# Substitutions in a nanobody directed at a Sphingomonas DUF6950 protein

The starting design was a 119-residue nanobody, modelled against an arginine-rich patch of helices and loops on a DUF6950 domain-containing protein from Sphingomonas. All structures and outcomes described here were computed, and none was measured.

Target: MNLHDRAVATAVVVDRFRRRPFGWNGGTCIHLARAQMRAMGHRPPSIPRFQSAVGARRALAATGHEDIGSLLDTMLPRIVPAQMWVGDLAMVPSEDGLGALAVADGGGTLFMYHAGAEWLANVKDAMTDVVAAWRL

Starting nanobody: EVQLVESGGGVVQPGRSLRLSCAASGFTISDYDMSWVRQAPGKGLEWIGDIDSLGDTLYNPSLKSLVTISRDDSTNTLYLQMNSLRAEDTAIYYCAKGVFLNPGSYDLWGKGTLVTVSS

In silico complex, binder last:
């Protein structure tokens, strides 16, 4: 998939999630990341329902992984954050300790649900906060 | 009990359309990725597409223009609409429930419904 195709696919996902307010039933950073993986041609596993950060952590533990990063490592190549292309996944620290997943625009902006936000945000100049990244 | 039951298969003429159903019991299909997979005589399994818990569909690129997957949450039923059927679409069609941990893996399958496209 070339960079143009990546940008088109990413825009479709981001537009969809801009209309999806934060909600544990489909509007979380985990749901965003999964939708992006599918748009980029990956087939990630089903996500069980969860209604809280505790529920999300329980669902993650059921996979045998203690953190989302180690789960993603089984599915995607880990890359250096500076090497992200449009549509790649980034992780930033989060208040719940799980890590917040975001979609990169390729130019230093992240699309994500950040703490306290009801809606998907464009987080500019966020690259210094990225603790892990994956090539989709 | 926990099961998937496909129906709607049969003999159909080329160029016609057919809608298959997959009735689920014992679990809520909107909690999972639900897939359609087919197997033509003497061939391996071919993934047709899926629908996720958010209602978003993904299709095998070679079939994208010919198929539509939908779901009715009130009846817990998955559907496959197939159009412009060809002889090469003759196959056993299965619905399958996605696995939480393993991409492209299914932990529950129906018995399948046979579709024969013949003059």
């Amino acid at each position: 998939m070339n960079l143009h195709d990546r940008a088109v696919a990413t825009a479709v996902v981001v537009d969809r999630f801009r209309r999806r307010p934060f909600g544990w039933n489909g509007g979380t950073c985990i749901h965003l990341a999964r939708a992006q993986m599918r748009a980029m041609g990956h087939r990630p596993p089903s996500i069980p329902r969860f209604q809280s950060a505790v529920g999300a952590r329980r669902a993650l533990a059921a996979t045998g992984h203690e953190d989302i990063g180690s789960l993603l490592d089984t599915m995607l190549p880990r890359i250096v954050p500076a090497q992200m292309w449009v549509g790649d996944l980034a992780m930033v620290p989060s208040e719940d300790g799980l890590g917040a997943l975001a979609v990169a625009d390729g130019g230093g902006t992240l699309f994500m649900y950040h703490a306290g936000a009801e809606w998907l945000a464009n987080v500019k100049d966020a690259m210094t906060d990225v603790v892990a990244a994956w090539r989709l | 009990e926990v099961q998937l039951v496909e129906s709607g298969g049969g003999v159909v003429q080329p160029g016609r359309s057919l809608r298959l159903s997959c009735a689920a019991s014992g679990f809520t299909i909107s909690d999972y990725d639900m897939s359609w997979v087919r197997q033509a005589p003497g061939k391996g399994l071919e993934w047709i597409g899926d629908i996720d818990s958010l209602g978003d569909t993904l299709y095998n690129p070679s079939l994208k223009s010919l198929v539509t997957i939908s779901r009715d949450d009130s009846t817990n039923t998955l559907y496959l609409q197939m159009n412009s059927l060809r002889a090469e679409d003759t196959a056993i069609y299965y619905c399958a429930k996605g696995v939480f941990l393993n991409p492209g893996s299914y932990d529950l399958w129906g018995k399948g419904t046979l579709v024969t496209v013949s003059s």

Residues are numbered sequentially along each chain, without an antibody scheme. The binder's CDR1 and CDR2 loops supplied salt bridges: Asp31 to target Arg49, Asp33 and Asp52 to target Arg34, Asp50 and Asp52 to target Arg38, and Asp56 to target Arg16. In CDR3, Phe100 and Pro103 lay against the target loop from Pro45 to Pro48. Each mutant was built from, and compared with, the best design so far, called the incumbent.

1. The Leu58His mutant's affinity was estimated to be lower than the incumbent's. In CDR2, Leu58 had rested against target Arg38. The mutant could not be placed reliably, so its contacts were unknown, but a rigid imidazole ring may have fitted poorly beside that arginine. Leucine stayed.

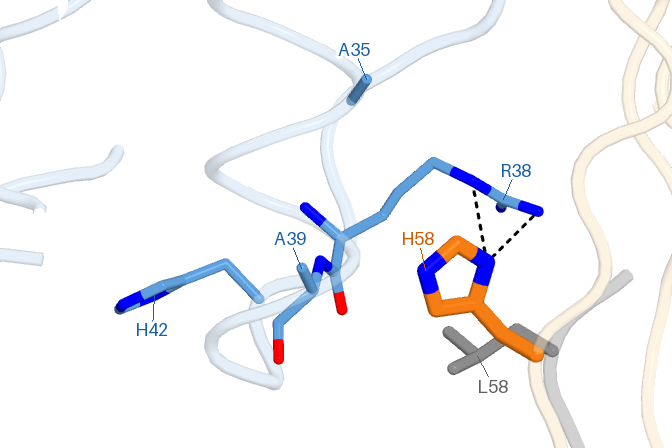
Leu58His near target Ala35, Arg38, Ala39 and His42, with the old side chain gray, the new one orange and target residues blue. These views use one predicted model apiece and draw its polar contacts as dashes; the discussion ignores those that don't recur across predictions.

2. With Phe100Glu and Leu101Gly together, predicted recognition of the target was poorer. Phe100 had covered target Ser46, Ile47 and Pro48, while Leu101 had met target Thr63. No dependable pose emerged. Stripping nonpolar surface from CDR3 was a plausible cause, though the two effects could not be separated, and both substitutions were dropped.

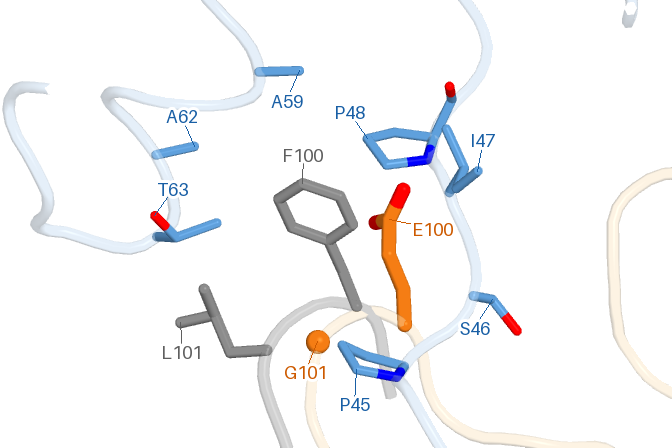
Phe100Glu and Leu101Gly beside target Pro45 to Pro48, Ala59, Ala62 and Thr63.

3. The computed effect of Tyr106Phe on binding was about neutral. Removing this CDR3 hydroxyl eliminated a hydrogen bond to target Arg43, and binder Asp33 and Phe100 also lost their packing against target Ser46. These contacts apparently contributed little on balance. The incumbent kept its tyrosine.

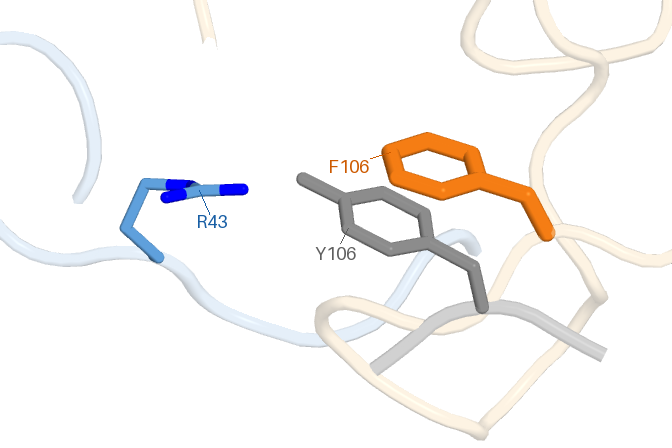
Tyr106Phe beside target Arg43.

4. Ser53Met had a favorable effect on predicted binding. The CDR2 serine had made no persistent contact, whereas the longer methionine reached target Arg49. Arginine has a hydrocarbon stem beneath its charged tip, and a flexible nonpolar neighbor probably gained by covering it. This mutant became the incumbent.

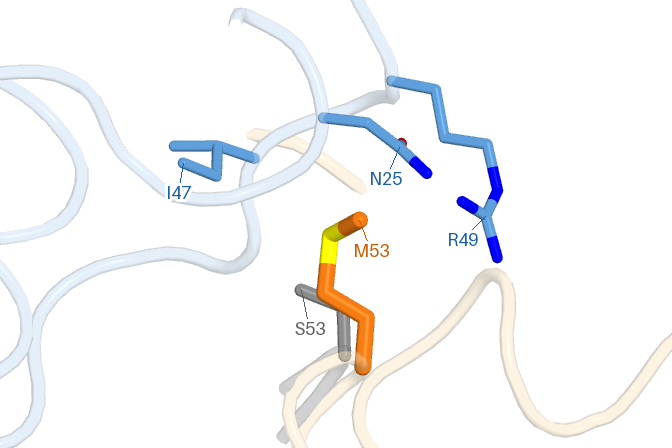
Ser53Met with target Asn25, Ile47 and Arg49.

5. Leu58Asp was predicted to make a worse binder. Leucine's packing against target Arg38 gave way to glancing contact with target Arg38 and His42. Binder Asp56 gained a salt bridge to target Arg20, and Leu54 met target Gly26, but these did not compensate. Despite its complementary charge, aspartate was probably too short here, and it was discarded.

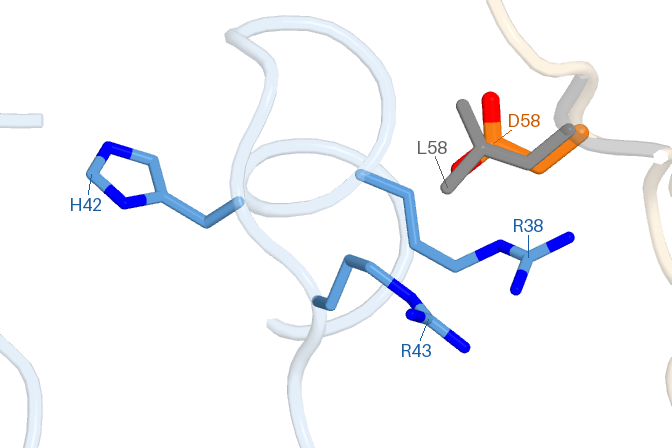
Leu58Asp with target Arg38, His42 and Arg43.

6. The affinity of the Ser30Ile and Asp56Pro double mutant was estimated to be far below the incumbent's. Ser30 in CDR1 had made a backbone hydrogen bond to target Arg49. Asp56 in CDR2 had formed salt bridges with target Arg16 and Arg38, plus a backbone hydrogen bond to the latter. Proline removes the charge and constrains the backbone, which could explain the loss, but no reliable pose was found and Ile30 may have contributed. Neither substitution was kept.

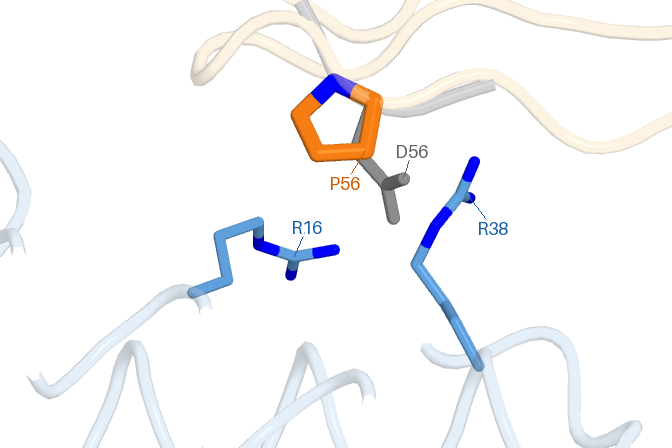
Asp56Pro with target Arg16 and Arg38.

7. In the Leu58Gln mutant, modelled recognition of the target was better. Glutamine preserved the packing against target Arg38 and added hydrogen bonds to that residue and to the backbone of target Arg38 and His42. Binder Leu54 also gained contact with target Gly26. Glutamine seemed to offer a combination of reach, flexibility and polarity that histidine and aspartate lacked. Gln58 joined Met53 in the incumbent.

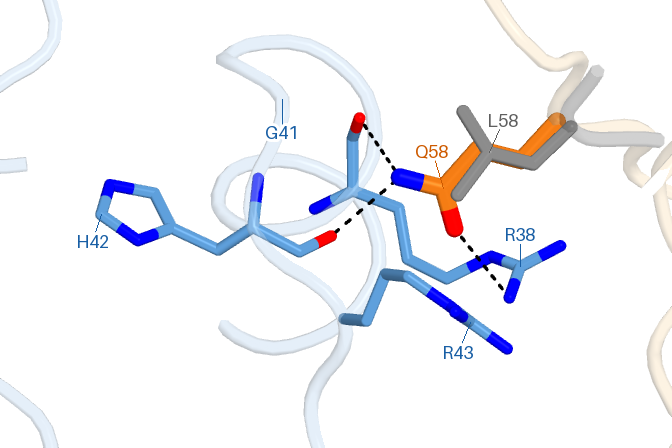
Leu58Gln with target Arg38, Gly41, His42 and Arg43.

8. The joint effect of Asp50Lys and Val99Ile was a large reduction in predicted binding. Asp50 in CDR2 had paired with target Arg38, while Val99 in CDR3 had only grazed target Ser46. The mutant's placement was uncertain. Putting a positive charge beside an arginine was the likelier cause, although it was not tested alone. The incumbent stood.

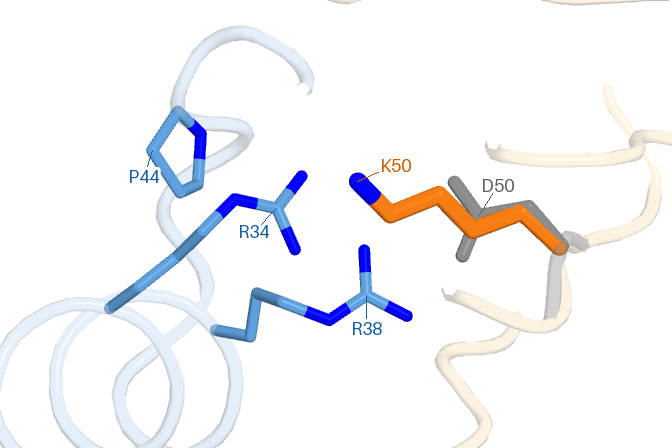
Asp50Lys, laid onto the earlier design's pose, with target Arg34, Arg38 and Pro44.

9. Phe100Glu alone had an unfavorable effect on computed binding. Where the ring had spanned target Ser46, Ile47 and Pro48, glutamate met only Pro48, and binder Leu101 lost contact with target Ile47. This stretch appeared to prefer a broad nonpolar partner, even on a positively charged surface. Phe100 was retained.

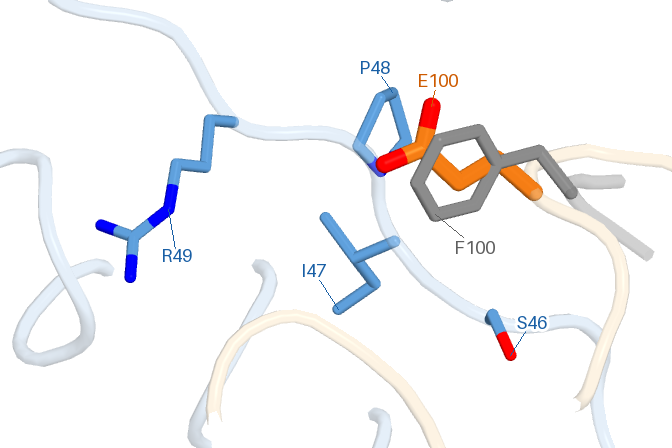
Phe100Glu with target Ser46, Ile47, Pro48 and Arg49.

10. Ser30Trp with Leu54Trp made for an essentially unchanged binder in the prediction. Position 30 kept its hydrogen bond to target Arg49, as a backbone interaction can when the side chain changes. In CDR2, Leu54 had touched target Arg20, Gly26 and His31; Trp54 lay against target Asn25, Gly26, His31 and Ile47 and hydrogen-bonded to Asn25. Binder Asp56 gained a salt bridge to target Arg20, but Asp52 lost its salt bridge and packing with target Arg38. Gains and losses may have cancelled, and the pair was not adopted.

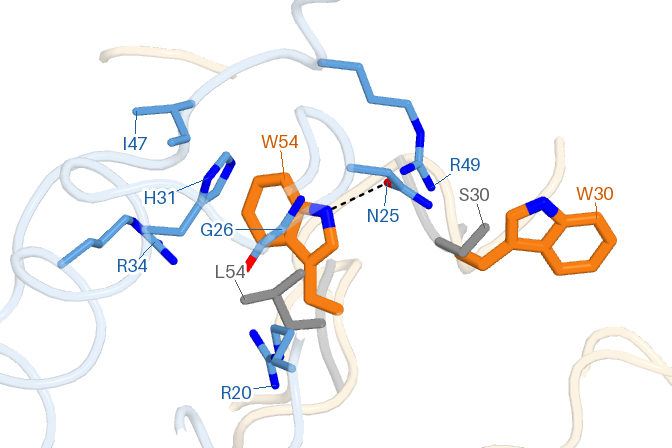
Leu54Trp and Ser30Trp with target Arg20, Asn25, Gly26, His31, Arg34, Ile47 and Arg49.

11. The mutant carrying Asp50Gln and Val99Gln had a far lower estimated affinity than the incumbent. It yielded no trustworthy pose. Glutamine could not reproduce the salt bridge from Asp50 to target Arg38, suggesting that merely removing the charge was costly, though position 99 had again changed too. Both substitutions were rejected.

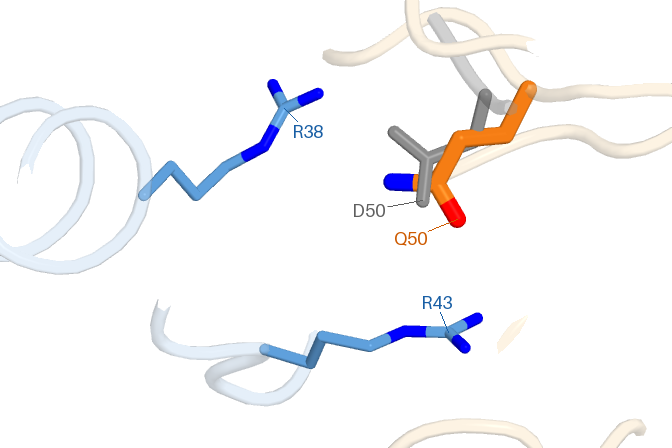
Asp50Gln with target Arg38 and Arg43.

12. With Gln58Gly, predicted recognition was poorer. The hydrogen bonds to target Arg38 and His42 disappeared, leaving only a faint contact with Arg38. A new salt bridge from binder Asp56 to target Arg20 did not make up the difference. The result supported a direct role for the glutamine side chain, which stayed.

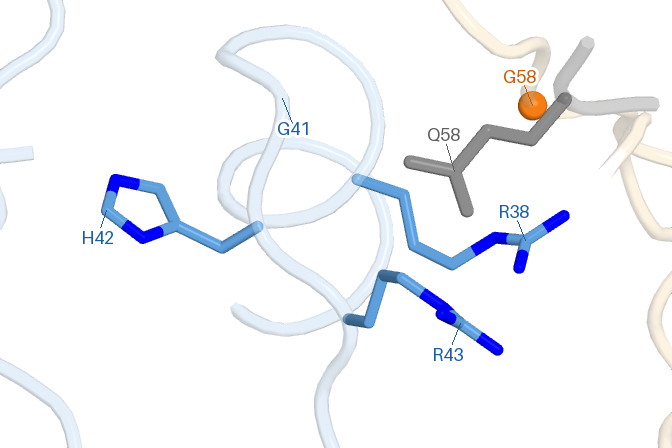
Gln58Gly with target Arg38, Gly41, His42 and Arg43.

13. The computed effect of Asn102Lys and Pro103Arg on binding was an improvement. In CDR3, position 102 only brushed target Pro45 before and after. Pro103 had rested on that same proline, and Arg103 extended the packing to target Pro44 and Met75. Greater reach may have helped despite the added positive charge, but the credit belonged to the pair, and both entered the incumbent.

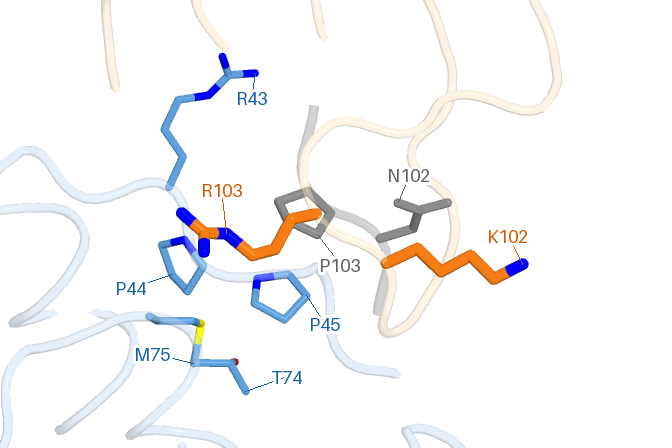
Pro103Arg and Asn102Lys with target Arg43, Pro44, Pro45, Thr74 and Met75.

14. Gly98Ala with Leu101Phe was favorable for predicted binding. Position 98 in CDR3 remained in marginal contact with target Ser46. Phe101 kept leucine's backbone-to-backbone hydrogen bond with target Ser46 and its packing against target Pro48, Ala59 and Thr63, while exchanging target Ile47 for Ala62. Binder Met53 gained target Pro48, and Arg103 lost target Met75. The ring may have better filled the space between loop and helix, and alanine may have stiffened CDR3, but neither was tested alone. Both were kept.

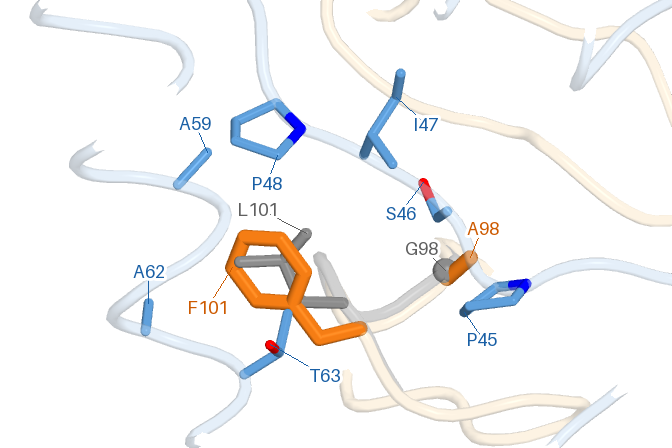
Leu101Phe and Gly98Ala with target Pro45 to Pro48, Ala59, Ala62 and Thr63.

15. Asp33Leu with Asp50Gln was predicted to make a far worse binder. Asp33 in CDR1 had paired with target Arg34 and touched target Ser46, while Asp50 had paired with target Arg38. No convincing pose remained, plausibly because both arginines lost an acidic partner. The incumbent was unchanged.

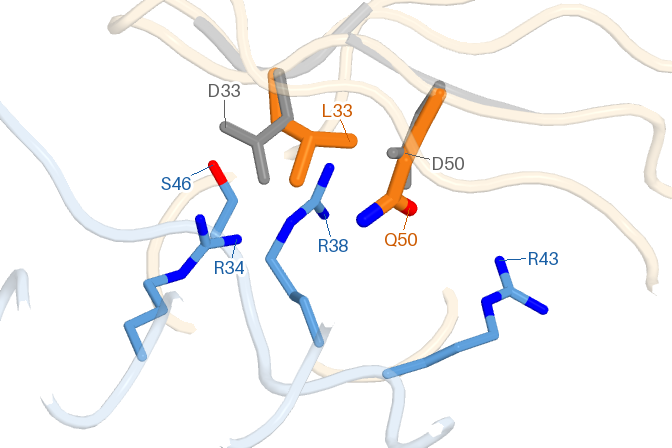
Asp33Leu and Asp50Gln, laid onto the earlier design's pose, with target Arg34, Arg38, Arg43 and Ser46.

The best design of the series was mutant 14, carrying Ser53Met, Leu58Gln, Gly98Ala, Leu101Phe, Asn102Lys and Pro103Arg. Its predicted binding was far better than the starting design's, and its interface was modelled with confidence.

Final nanobody: EVQLVESGGGVVQPGRSLRLSCAASGFTISDYDMSWVRQAPGKGLEWIGDIDMLGDTQYNPSLKSLVTISRDDSTNTLYLQMNSLRAEDTAIYYCAKAVFFKRGSYDLWGKGTLVTVSS

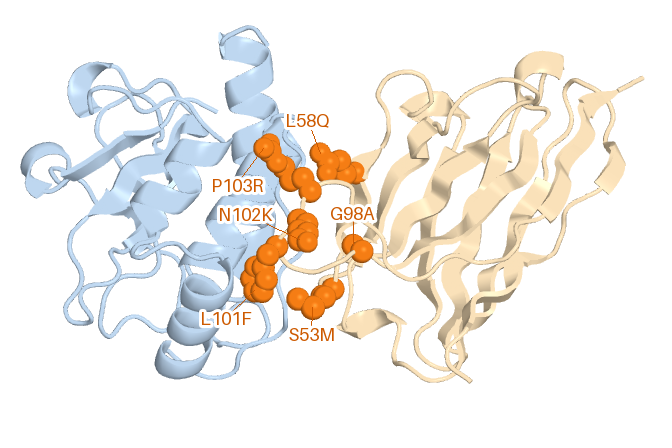
The final complex, with the target pale blue, the binder pale orange and side chains that differ from the start as orange spheres.

Against this target, the predictions favored aspartates at binder positions 31, 33, 50, 52 and 56, facing target Arg16, Arg34, Arg38 and Arg49. Every mutant that replaced Asp33, Asp50 or Asp56 fared far worse, although each carried a second substitution; Asp31 and Asp52 were never varied. At binder position 58, the preference was for glutamine, which could both pack and hydrogen-bond, over leucine, histidine, aspartate or glycine.

Around the target loop from Ser46 to Arg49 and the neighboring helix, the predictions favored large nonpolar binder side chains: Met53, Phe100 and, together with Ala98, Phe101. Lys102 and Arg103 were favored as a pair, though Arg103's partners varied, and in the final model it lay against target Arg43. The binder's Tyr106 hydroxyl and paired tryptophans at positions 30 and 54 made little difference. The changes to avoid were removing the acids that faced the arginines, shortening residue 58, and putting an acid in place of the ring at position 100.